# Fitting a nanobody to a charged helical surface

A surface that mixes hydrocarbon side chains with acids and bases poses a chemical problem: a binder must cover the nonpolar groups without stranding the charged ones away from water or a partner. The site considered here, on a DUF3347 domain-containing protein from Mucilaginibacter, presented this mixture across helices and an adjoining loop. All structures and binding effects described below were inferred by computation, not observed.

Target sequence: MLKNKTILFALLVTLCTLNLRAQNHGSKNNIDTLVNSYMAIKSALIANNGTAAHYKANEMFNILKSQPDKGLSKDQRKVLIDYIDRLLDDGRLINESTDADEQRVHFATLSKNMYHLLKGLKANTYPIYEQYCPMKKTYWLSKKKVIENPYYNDYSKMLNCGNVTETLAPAK

Starting nanobody (VHH, 114 residues): QVQLVESGGGLVQAEGSLRLSCLVSGDTSGANGMGWYRQAPGKQREFVARIISDKLILYADSVRGRFTISKDNSKKTLYLQMGSLQPEDTAVYYCRLGKGKDYWGQGTQVTVSS

Backbone model:
Amino acid sequence: MLKNKTILFALLVTLCTLNLRAQNHGSKNNIDTLVNSYMAIKSALIANNGTAAHYKANEMFNILKSQPDKGLSKDQRKVLIDYIDRLLDDGRLINESTDADEQRVHFATLSKNMYHLLKGLKANTYPIYEQYCPMKKTYWLSKKKVIENPYYNDYSKMLNCGNVTETLAPAK
Amino acid sequence: QVQLVESGGGLVQAEGSLRLSCLVSGDTSGANGMGWYRQAPGKQREFVARIISDKLILYADSVRGRFTISKDNSKKTLYLQMGSLQPEDTAVYYCRLGKGKDYWGQGTQVTVSS
């Protein structure tokens, strides 16, 4: 009978540890969701599709208004506090237009603010590349080293204008 | 155009309470959220609290648990309920709204005596 109580106690401890790990994994998805929403706006601009960028910016705006701070440490929350209003403003300005050239002006600002957020959070789980085009003098972020420039209307000629200027390494 | 007018400041003894109000006028559609900042003499303006949505309310560590931010959309008013006030809470308190640019009120003085 003592062996049954020992086995039950060990099983309870094991279940508690599994639950803690599952909760920690869920918290990383909020930053990935935000990053993915940024990348969706970029993809719309690469395709020169201002209507798609308008809708994707609204999605990012709504993600920012949800619980983006879930699972962040105290220091990471301070970084979010510093940039959340700027990111909300950038998302709104892109959403208020369907003209891709107007949207690109605000996308440049969004890209700088997103870079600073991600660099301060140090919470990305895969490499994120800061990219720069000297001709446009503008930055953007990518999950891939391959250059797909979001700032040109005639994307077939200048899609490859750019280079990687920094890698935001994944958290260890 | 957006205008912000703070009220409710004053002199209060330590451990006392105050409720600040910020009346908002103008078109606030598309606003990013509202918040409170404060500036003590000789210091830079610092963040106090921000309400972005029902699910996202942020506080400075120095006021967490003592201050509560809320809003009443029908009255177009942002509130800061301040409890357990200490002399270091003495400052000019500013209401802020983000929409394209930052809109600031003129501020309301809060003075906490020992």

Numbering is sequential along each chain and follows no antibody scheme. In the starting model, the nanobody's second binding loop, CDR2, covered target Ile81, Ile84 and Leu88, with further contacts from CDR1, CDR3 and the framework. Each variant was made from, and compared with, the best design so far, called the parent sequence.

## p.Ser53Asp + p.Leu58Gln + p.Gly100Trp

In CDR2, Ser53 lay against target Lys65 and hydrogen-bonded to its backbone, while Leu58 covered target Ile81. Gly100 in CDR3 grazed target Asp89 and Arg92. The variant was predicted to lose much affinity and was discarded. It could not be placed reliably on the target. Lost nonpolar contact or the bulk of tryptophan may have contributed.

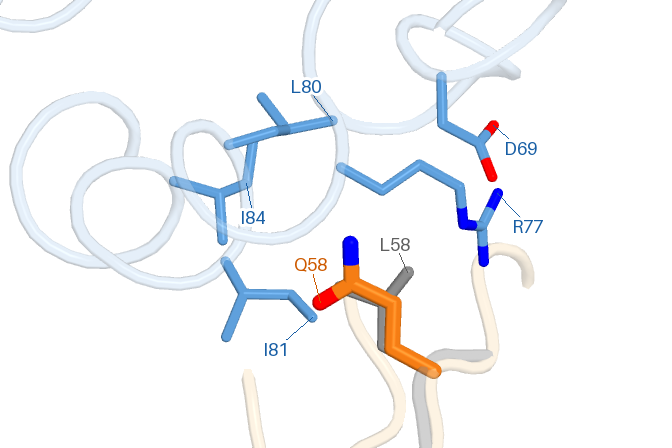
The p.Leu58Gln change, overlaid on the parent pose near target Ile81 and Ile84, with the old side chain gray, the new one orange and target residues blue. Here and below, any dashes link polar atoms that lie close in one sampled model; some don't hold up in repeat predictions, and the text doesn't count them.

## p.Arg50Glu + p.Ser53Thr + p.Leu56Tyr

Arg50 in CDR2 formed a salt bridge with target Asp85 and a hydrogen bond to the backbone of target Ile81. Binder Ser53 met target Lys65, and binder Leu56 rested on target Pro68 and Asp69. The modelled complex was looser than with the parent sequence, which was retained. Its geometry was uncertain, although glutamate would plausibly have repelled target Asp85.

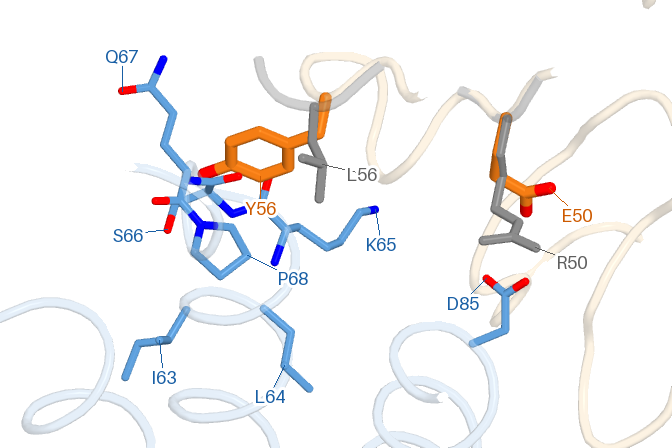
The p.Leu56Tyr + p.Arg50Glu changes, overlaid on the parent pose near target Lys65, Pro68 and Asp85.

## p.Asn32Tyr + p.Ile52Asp + p.Gly100Arg

Asn32 in CDR1 touched target Leu88, Ile52 in CDR2 nestled among target Lys65, Ile84 and Leu88, and binder Gly100 made only glancing contact. The changes rendered the binder less sticky in the prediction and were dropped. No dependable arrangement emerged. Burying aspartate against nonpolar side chains was one possible cost.

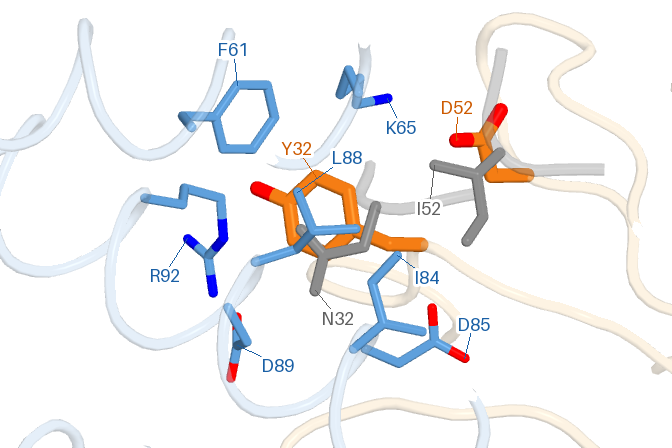
The p.Asn32Tyr + p.Ile52Asp changes, with target Lys65, Ile84 and Leu88.

## p.Asp54Ala + p.Leu56Phe + p.Gly98Arg

Binder Leu56 touched target Pro68 and Asp69, whereas Asp54 in CDR2 and Gly98 in CDR3 had no regular partners. The predicted consequence for complex formation was a gain, and this variant became the parent sequence.

Binder Phe56 kept the leucine's contacts and also reached target Lys65, Gln67 and Ile84. Binder Arg98 lay against target Asp85 and formed a salt bridge with target Asp89, while Ala54 stayed clear of the target. Broader aromatic packing and the new charge pair probably helped, but their contributions could not be separated.

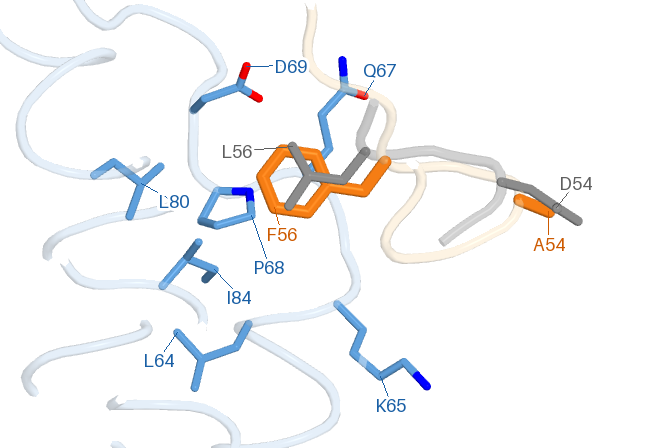
The p.Leu56Phe + p.Asp54Ala changes, with target Lys65, Gln67, Pro68, Asp69 and Ile84.

## p.Asn32Gly

Binder Asn32 now hydrogen-bonded to target Asp89 besides touching target Leu88. Predicted binding by the glycine variant resembled that of the parent sequence, which was kept. Gly32 only brushed target Leu88, but the backbone of binder Gly100 gained a hydrogen bond to target Asp89, perhaps compensating for the missing amide.

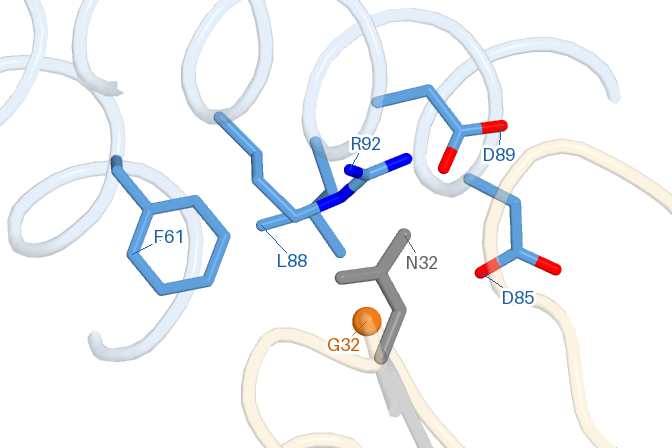
The p.Asn32Gly change, with target Leu88 and Asp89.

## p.Phe56Gln

Binder Phe56 spanned target Lys65, Gln67, Pro68, Asp69 and Ile84. The glutamine variant was predicted to lose much affinity and was rejected. Although no reliable complex was obtained, this single change suggested that a flexible, polar amide could not replace the ring's broad packing surface.

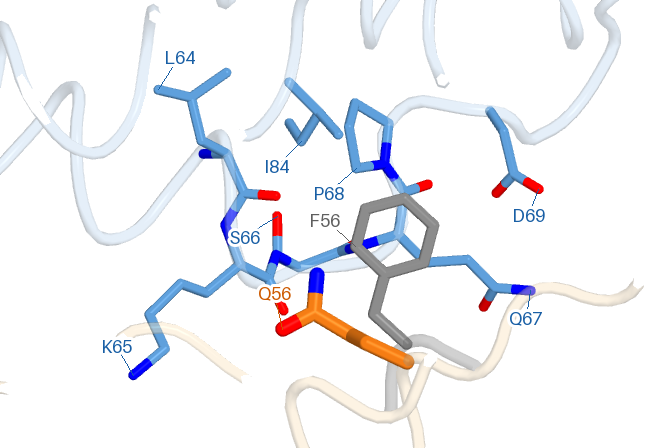
The p.Phe56Gln change, overlaid on the parent pose near target Lys65, Pro68 and Ile84.

## p.Lys55Thr + p.Ile57Gln

Neither Lys55 nor Ile57 in CDR2 made lasting contact with the target. The modelled complex was tighter than with the parent sequence, and both changes were carried forward. The backbone of binder Thr55 hydrogen-bonded to target Gln67, while binder Gln57 remained unengaged. Because the bond came from the backbone, any benefit may have arisen from how the loop sat.

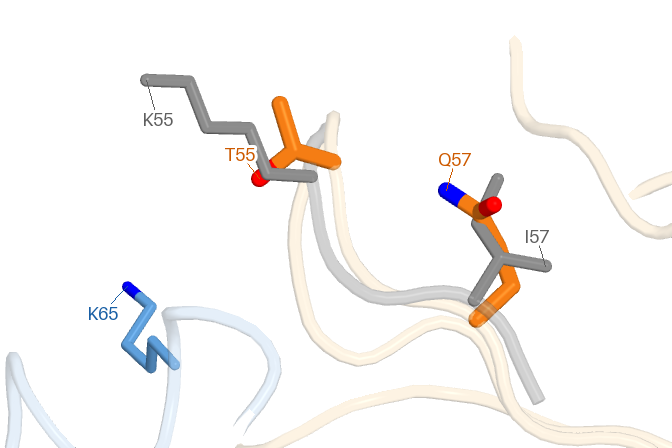
The p.Lys55Thr + p.Ile57Gln changes, with target Lys65.

## p.Met34Leu

Met34 in CDR1 had no persistent partner on the target. Leucine rendered the binder stickier in the prediction and joined the parent sequence. It found no partner either, so contacts did not explain the gain.

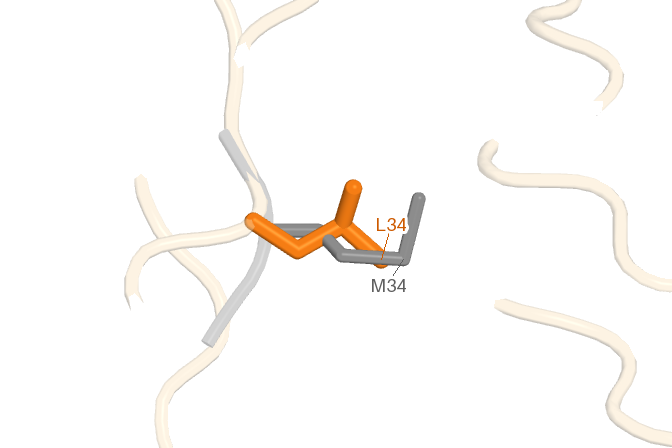
The p.Met34Leu change, with no target residue near enough to be drawn.

## p.Gly30Trp + p.Arg50Thr + p.Ser53Thr

The backbone of Gly30 in CDR1 hydrogen-bonded to target Arg92. Binder Arg50 still engaged target Ile81 and Asp85, and binder Ser53 held target Lys65. The computed effect on complex formation was a gain, and all three changes were adopted.

Binder Thr50 hydrogen-bonded to target Asp85, and Thr53 touched target Lys65 without the former backbone bond. Trp30 had no lasting target contact. Elsewhere in the binder, Leu58 reached target Ile84, Arg98 settled against target Asp89 while nearing the like-charged target Arg86, and Asn32 lost its bond to target Asp89. A shorter side chain at position 50 may have let its neighbours pack better, but no single change could be credited.

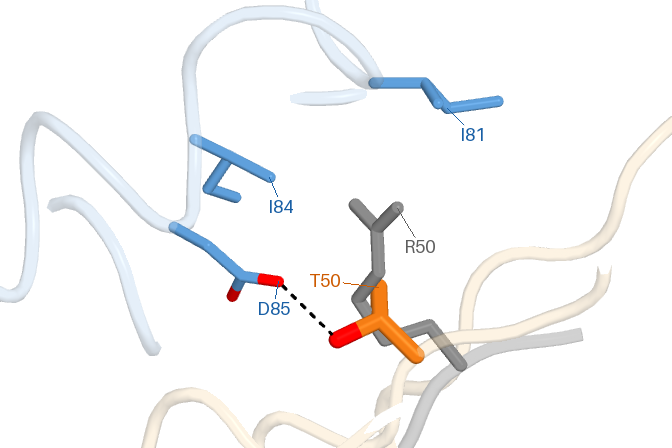
The p.Arg50Thr change, with target Ile81, Ile84 and Asp85.

## p.Asn32Gly + p.Ile52Thr

Binder Asn32 now leaned on target Phe61, and binder Ile52 remained among target Lys65, Ile84 and Leu88. Predicted binding trailed far behind that of the parent sequence, which stood. The variant had no dependable placement. Since Gly32 had been tolerated in an earlier background, the smaller, more polar Thr52 was the likelier cause.

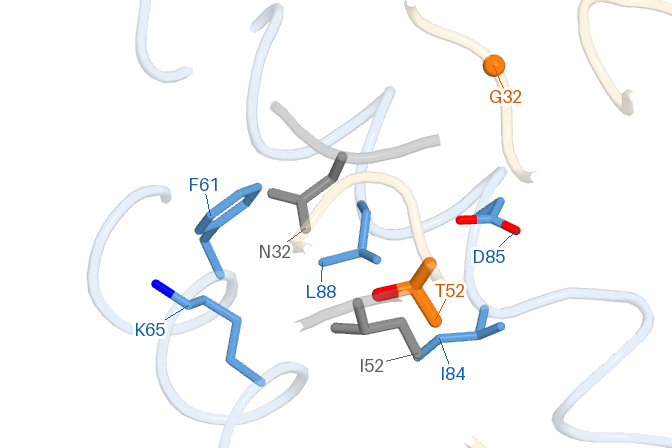
The p.Ile52Thr + p.Asn32Gly changes, with target Phe61, Lys65, Ile84 and Leu88.

## p.Thr53Arg

Binder Thr53 rested against target Lys65. The arginine variant was expected to lose much affinity and was set aside. Its contacts were unresolved, but a long cation beside lysine could have caused both crowding and repulsion.

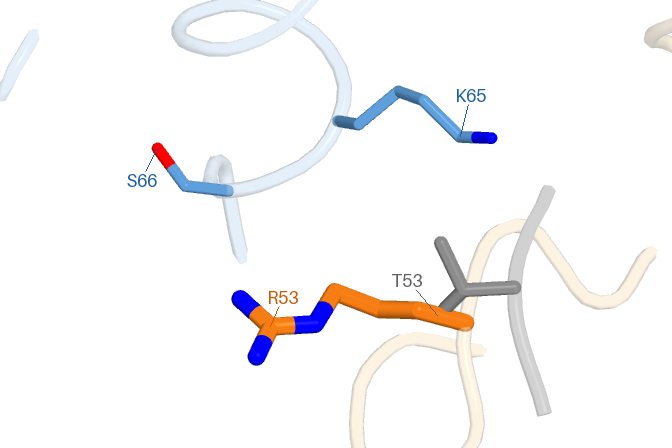
The p.Thr53Arg change, with target Lys65 and Ser66.

## p.Thr50Arg + p.Phe56Leu

These changes restored two starting residues where binder Thr50 bonded to target Asp85 and binder Phe56 covered the target loop around Pro68. The modelled complex was far looser, and the parent sequence was retained.

Arg50 recovered its original contacts, but Leu56 reached only target Lys65 and Pro68. Binder Ile52 left target Leu88, binder Thr55 lost its bond to target Gln67, and framework Asp61 lost its salt bridge to target Lys74. The restored charge pair apparently could not offset a poorer overall fit.

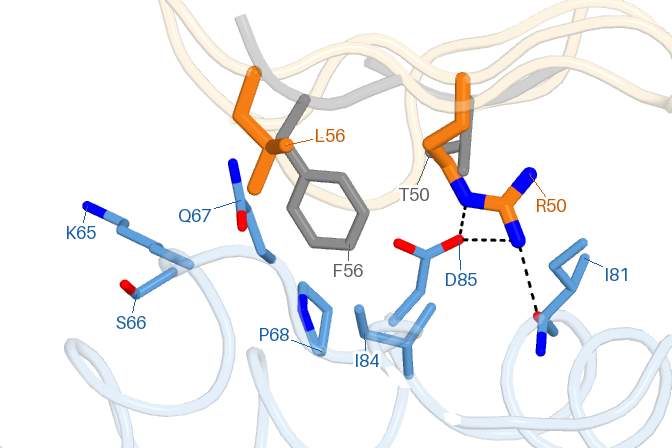
The p.Phe56Leu + p.Thr50Arg changes, with target Lys65, Pro68, Ile81 and Asp85.

## p.Phe56Tyr + p.Arg96Val + p.Arg98Met

Binder Phe56 lay across the target loop, while CDR3 Arg96 and Arg98 paired with target Asp85 and Asp89, respectively. The changes made the binder far less sticky in the prediction and were dropped. No trustworthy geometry emerged. Removing both positive charges was a plausible cause, and the effect of the tyrosine hydroxyl remained unknown.

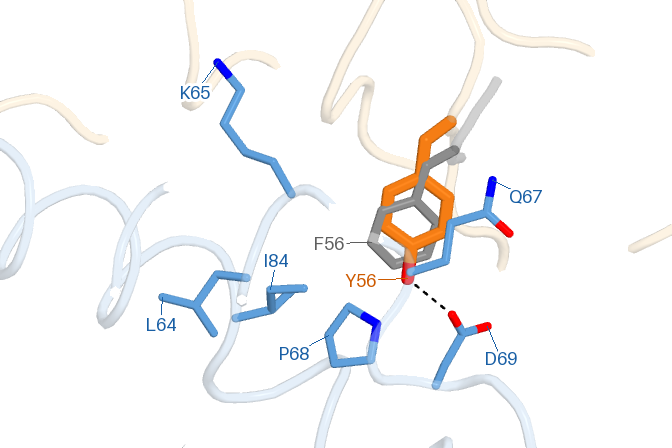
The p.Phe56Tyr change, with target Gln67, Pro68, Asp69 and Ile84.

## p.Gly100Thr

Binder Gly100 hydrogen-bonded through its backbone to target Asp89. The predicted consequence for complex formation was a large loss, so glycine stayed.

Thr100 preserved that bond, but binder Arg98 gave up its packing and salt bridge with target Asp89 and lay against target Asp85 and Arg86. Binder Lys99 also approached the like-charged target Arg92. A branched residue probably restricted a loop shape that glycine allowed, displacing the neighbouring charges.

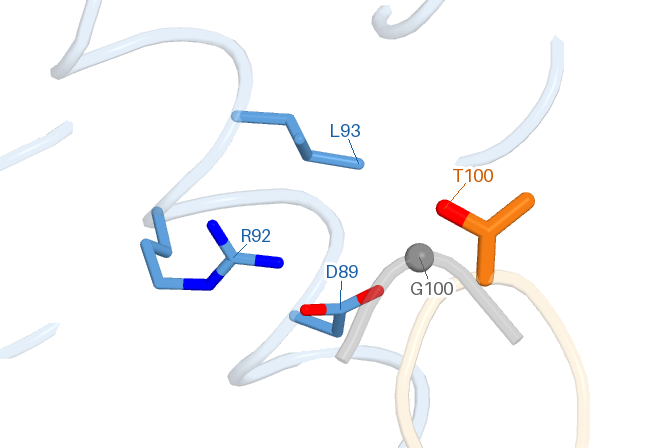
The p.Gly100Thr change, with target Asp89, Arg92 and Leu93.

## p.Gly33Asp + p.Gly100Gln

Gly33 in CDR1 skimmed target Asp85, and binder Gly100 bonded to target Asp89. Predicted binding fell far short of that of the parent sequence, which was kept. The variant could not be positioned with confidence. Repulsion between aspartates, a disturbed CDR3 or both may have been responsible.

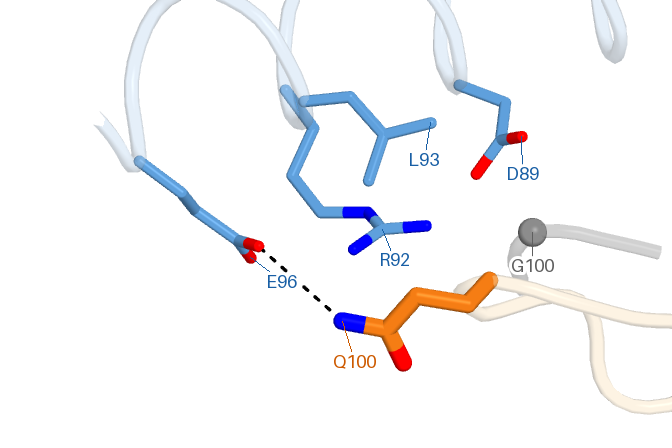
The p.Gly100Gln change, with target Asp89, Arg92 and Leu93.

## p.Phe56His

Binder Phe56 linked the target loop to target Lys65 and Ile84. The histidine variant was predicted to lose affinity and was not adopted. His56 touched only target Pro68. Binder Ile52 and Leu58 both left target Ile84, and binder Thr55 lost its bond to target Gln67, although binder Arg98 gained contact with target Asp85. The smaller, more polar ring seemed unable to support the surrounding packing.

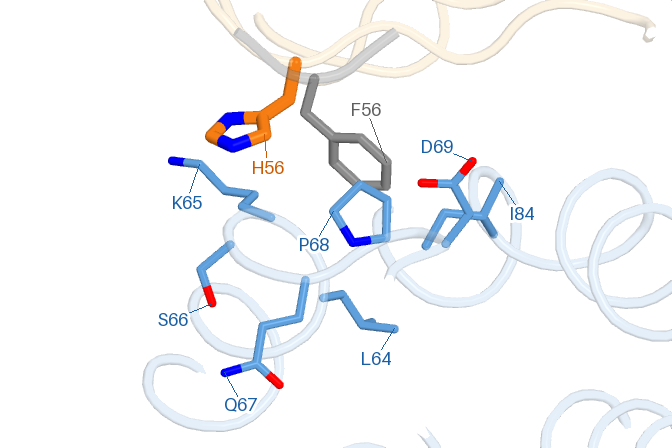
The p.Phe56His change, with target Gln67, Pro68 and Ile84.

## p.Thr50Phe + p.Leu58Tyr + p.Tyr59Val

In CDR2, Thr50 bonded to target Asp85, Leu58 fitted against target Asp69, Ile81 and Ile84, and Tyr59 grazed target Ile81. The complex was computed to be far looser, and the parent sequence stood. No reliable structure resulted. Two added rings may have overfilled the interface, and phenylalanine could not supply threonine's hydroxyl.

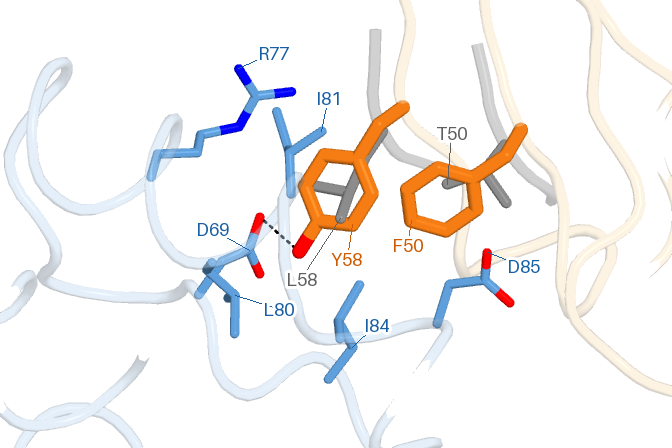
The p.Leu58Tyr + p.Thr50Phe changes, with target Asp69, Ile81, Ile84 and Asp85.

## p.Thr55Asp

Binder Thr55 hydrogen-bonded through its backbone to target Gln67. Aspartate rendered the binder less sticky in the prediction and was rejected. The bond persisted, so the contacts left this loss unexplained.

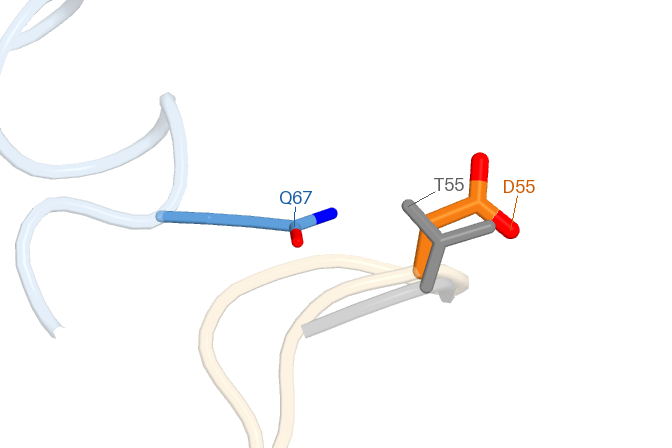
The p.Thr55Asp change, with target Gln67.

## The resulting design

The best design carried p.Gly30Trp + p.Met34Leu + p.Arg50Thr + p.Ser53Thr + p.Asp54Ala + p.Lys55Thr + p.Leu56Phe + p.Ile57Gln + p.Gly98Arg. It was predicted to bind far better than the starting nanobody, with a confidently modelled interface.

Final sequence: QVQLVESGGGLVQAEGSLRLSCLVSGDTSWANGLGWYRQAPGKQREFVATIITATFQLYADSVRGRFTISKDNSKKTLYLQMGSLQPEDTAVYYCRLRKGKDYWGQGTQVTVSS

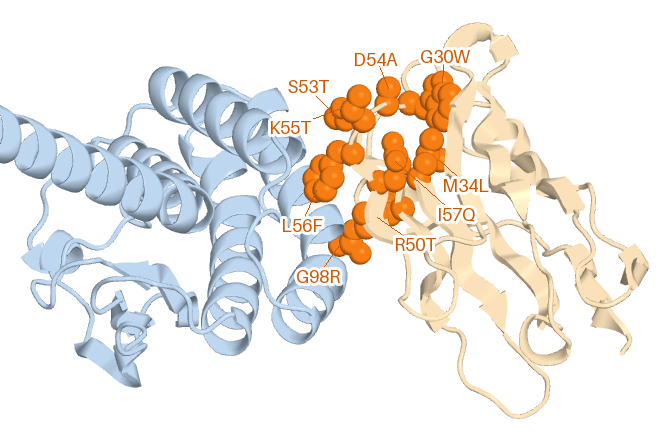
The whole final complex, with the target pale blue, the binder pale orange and side chains that differ from the start as orange spheres.

## What the predictions favoured

The predictions favoured a nonpolar CDR2 core, with Ile52, Phe56 and Leu58 converging on target Ile84 and framework Phe47 covering target Ile81. The evidence was clearest for phenylalanine at position 56, where glutamine and histidine each weakened predicted binding on their own. Compact, neutral threonines at binder positions 50, 53 and 55 met target Asp85, Lys65 and Gln67, although each arrived with other changes. Binder Leu34 was favoured without steady target contact.

Around this core, the preferred design paired opposite charges: CDR3 Arg96 and Arg98 with target Asp85 and Asp89, and the unvaried framework Asp61 with target Lys74 and Lys78. Glycine was preferred at binder position 100, apparently preserving the placement of Arg98.

Single changes in the binder argued against Arg53, Asp55 and Thr100. Combined changes argued more tentatively against acids facing target Asp85, polar residues at binder positions 52 and 58, large rings at 50 and 58, and removal of the CDR3 arginines.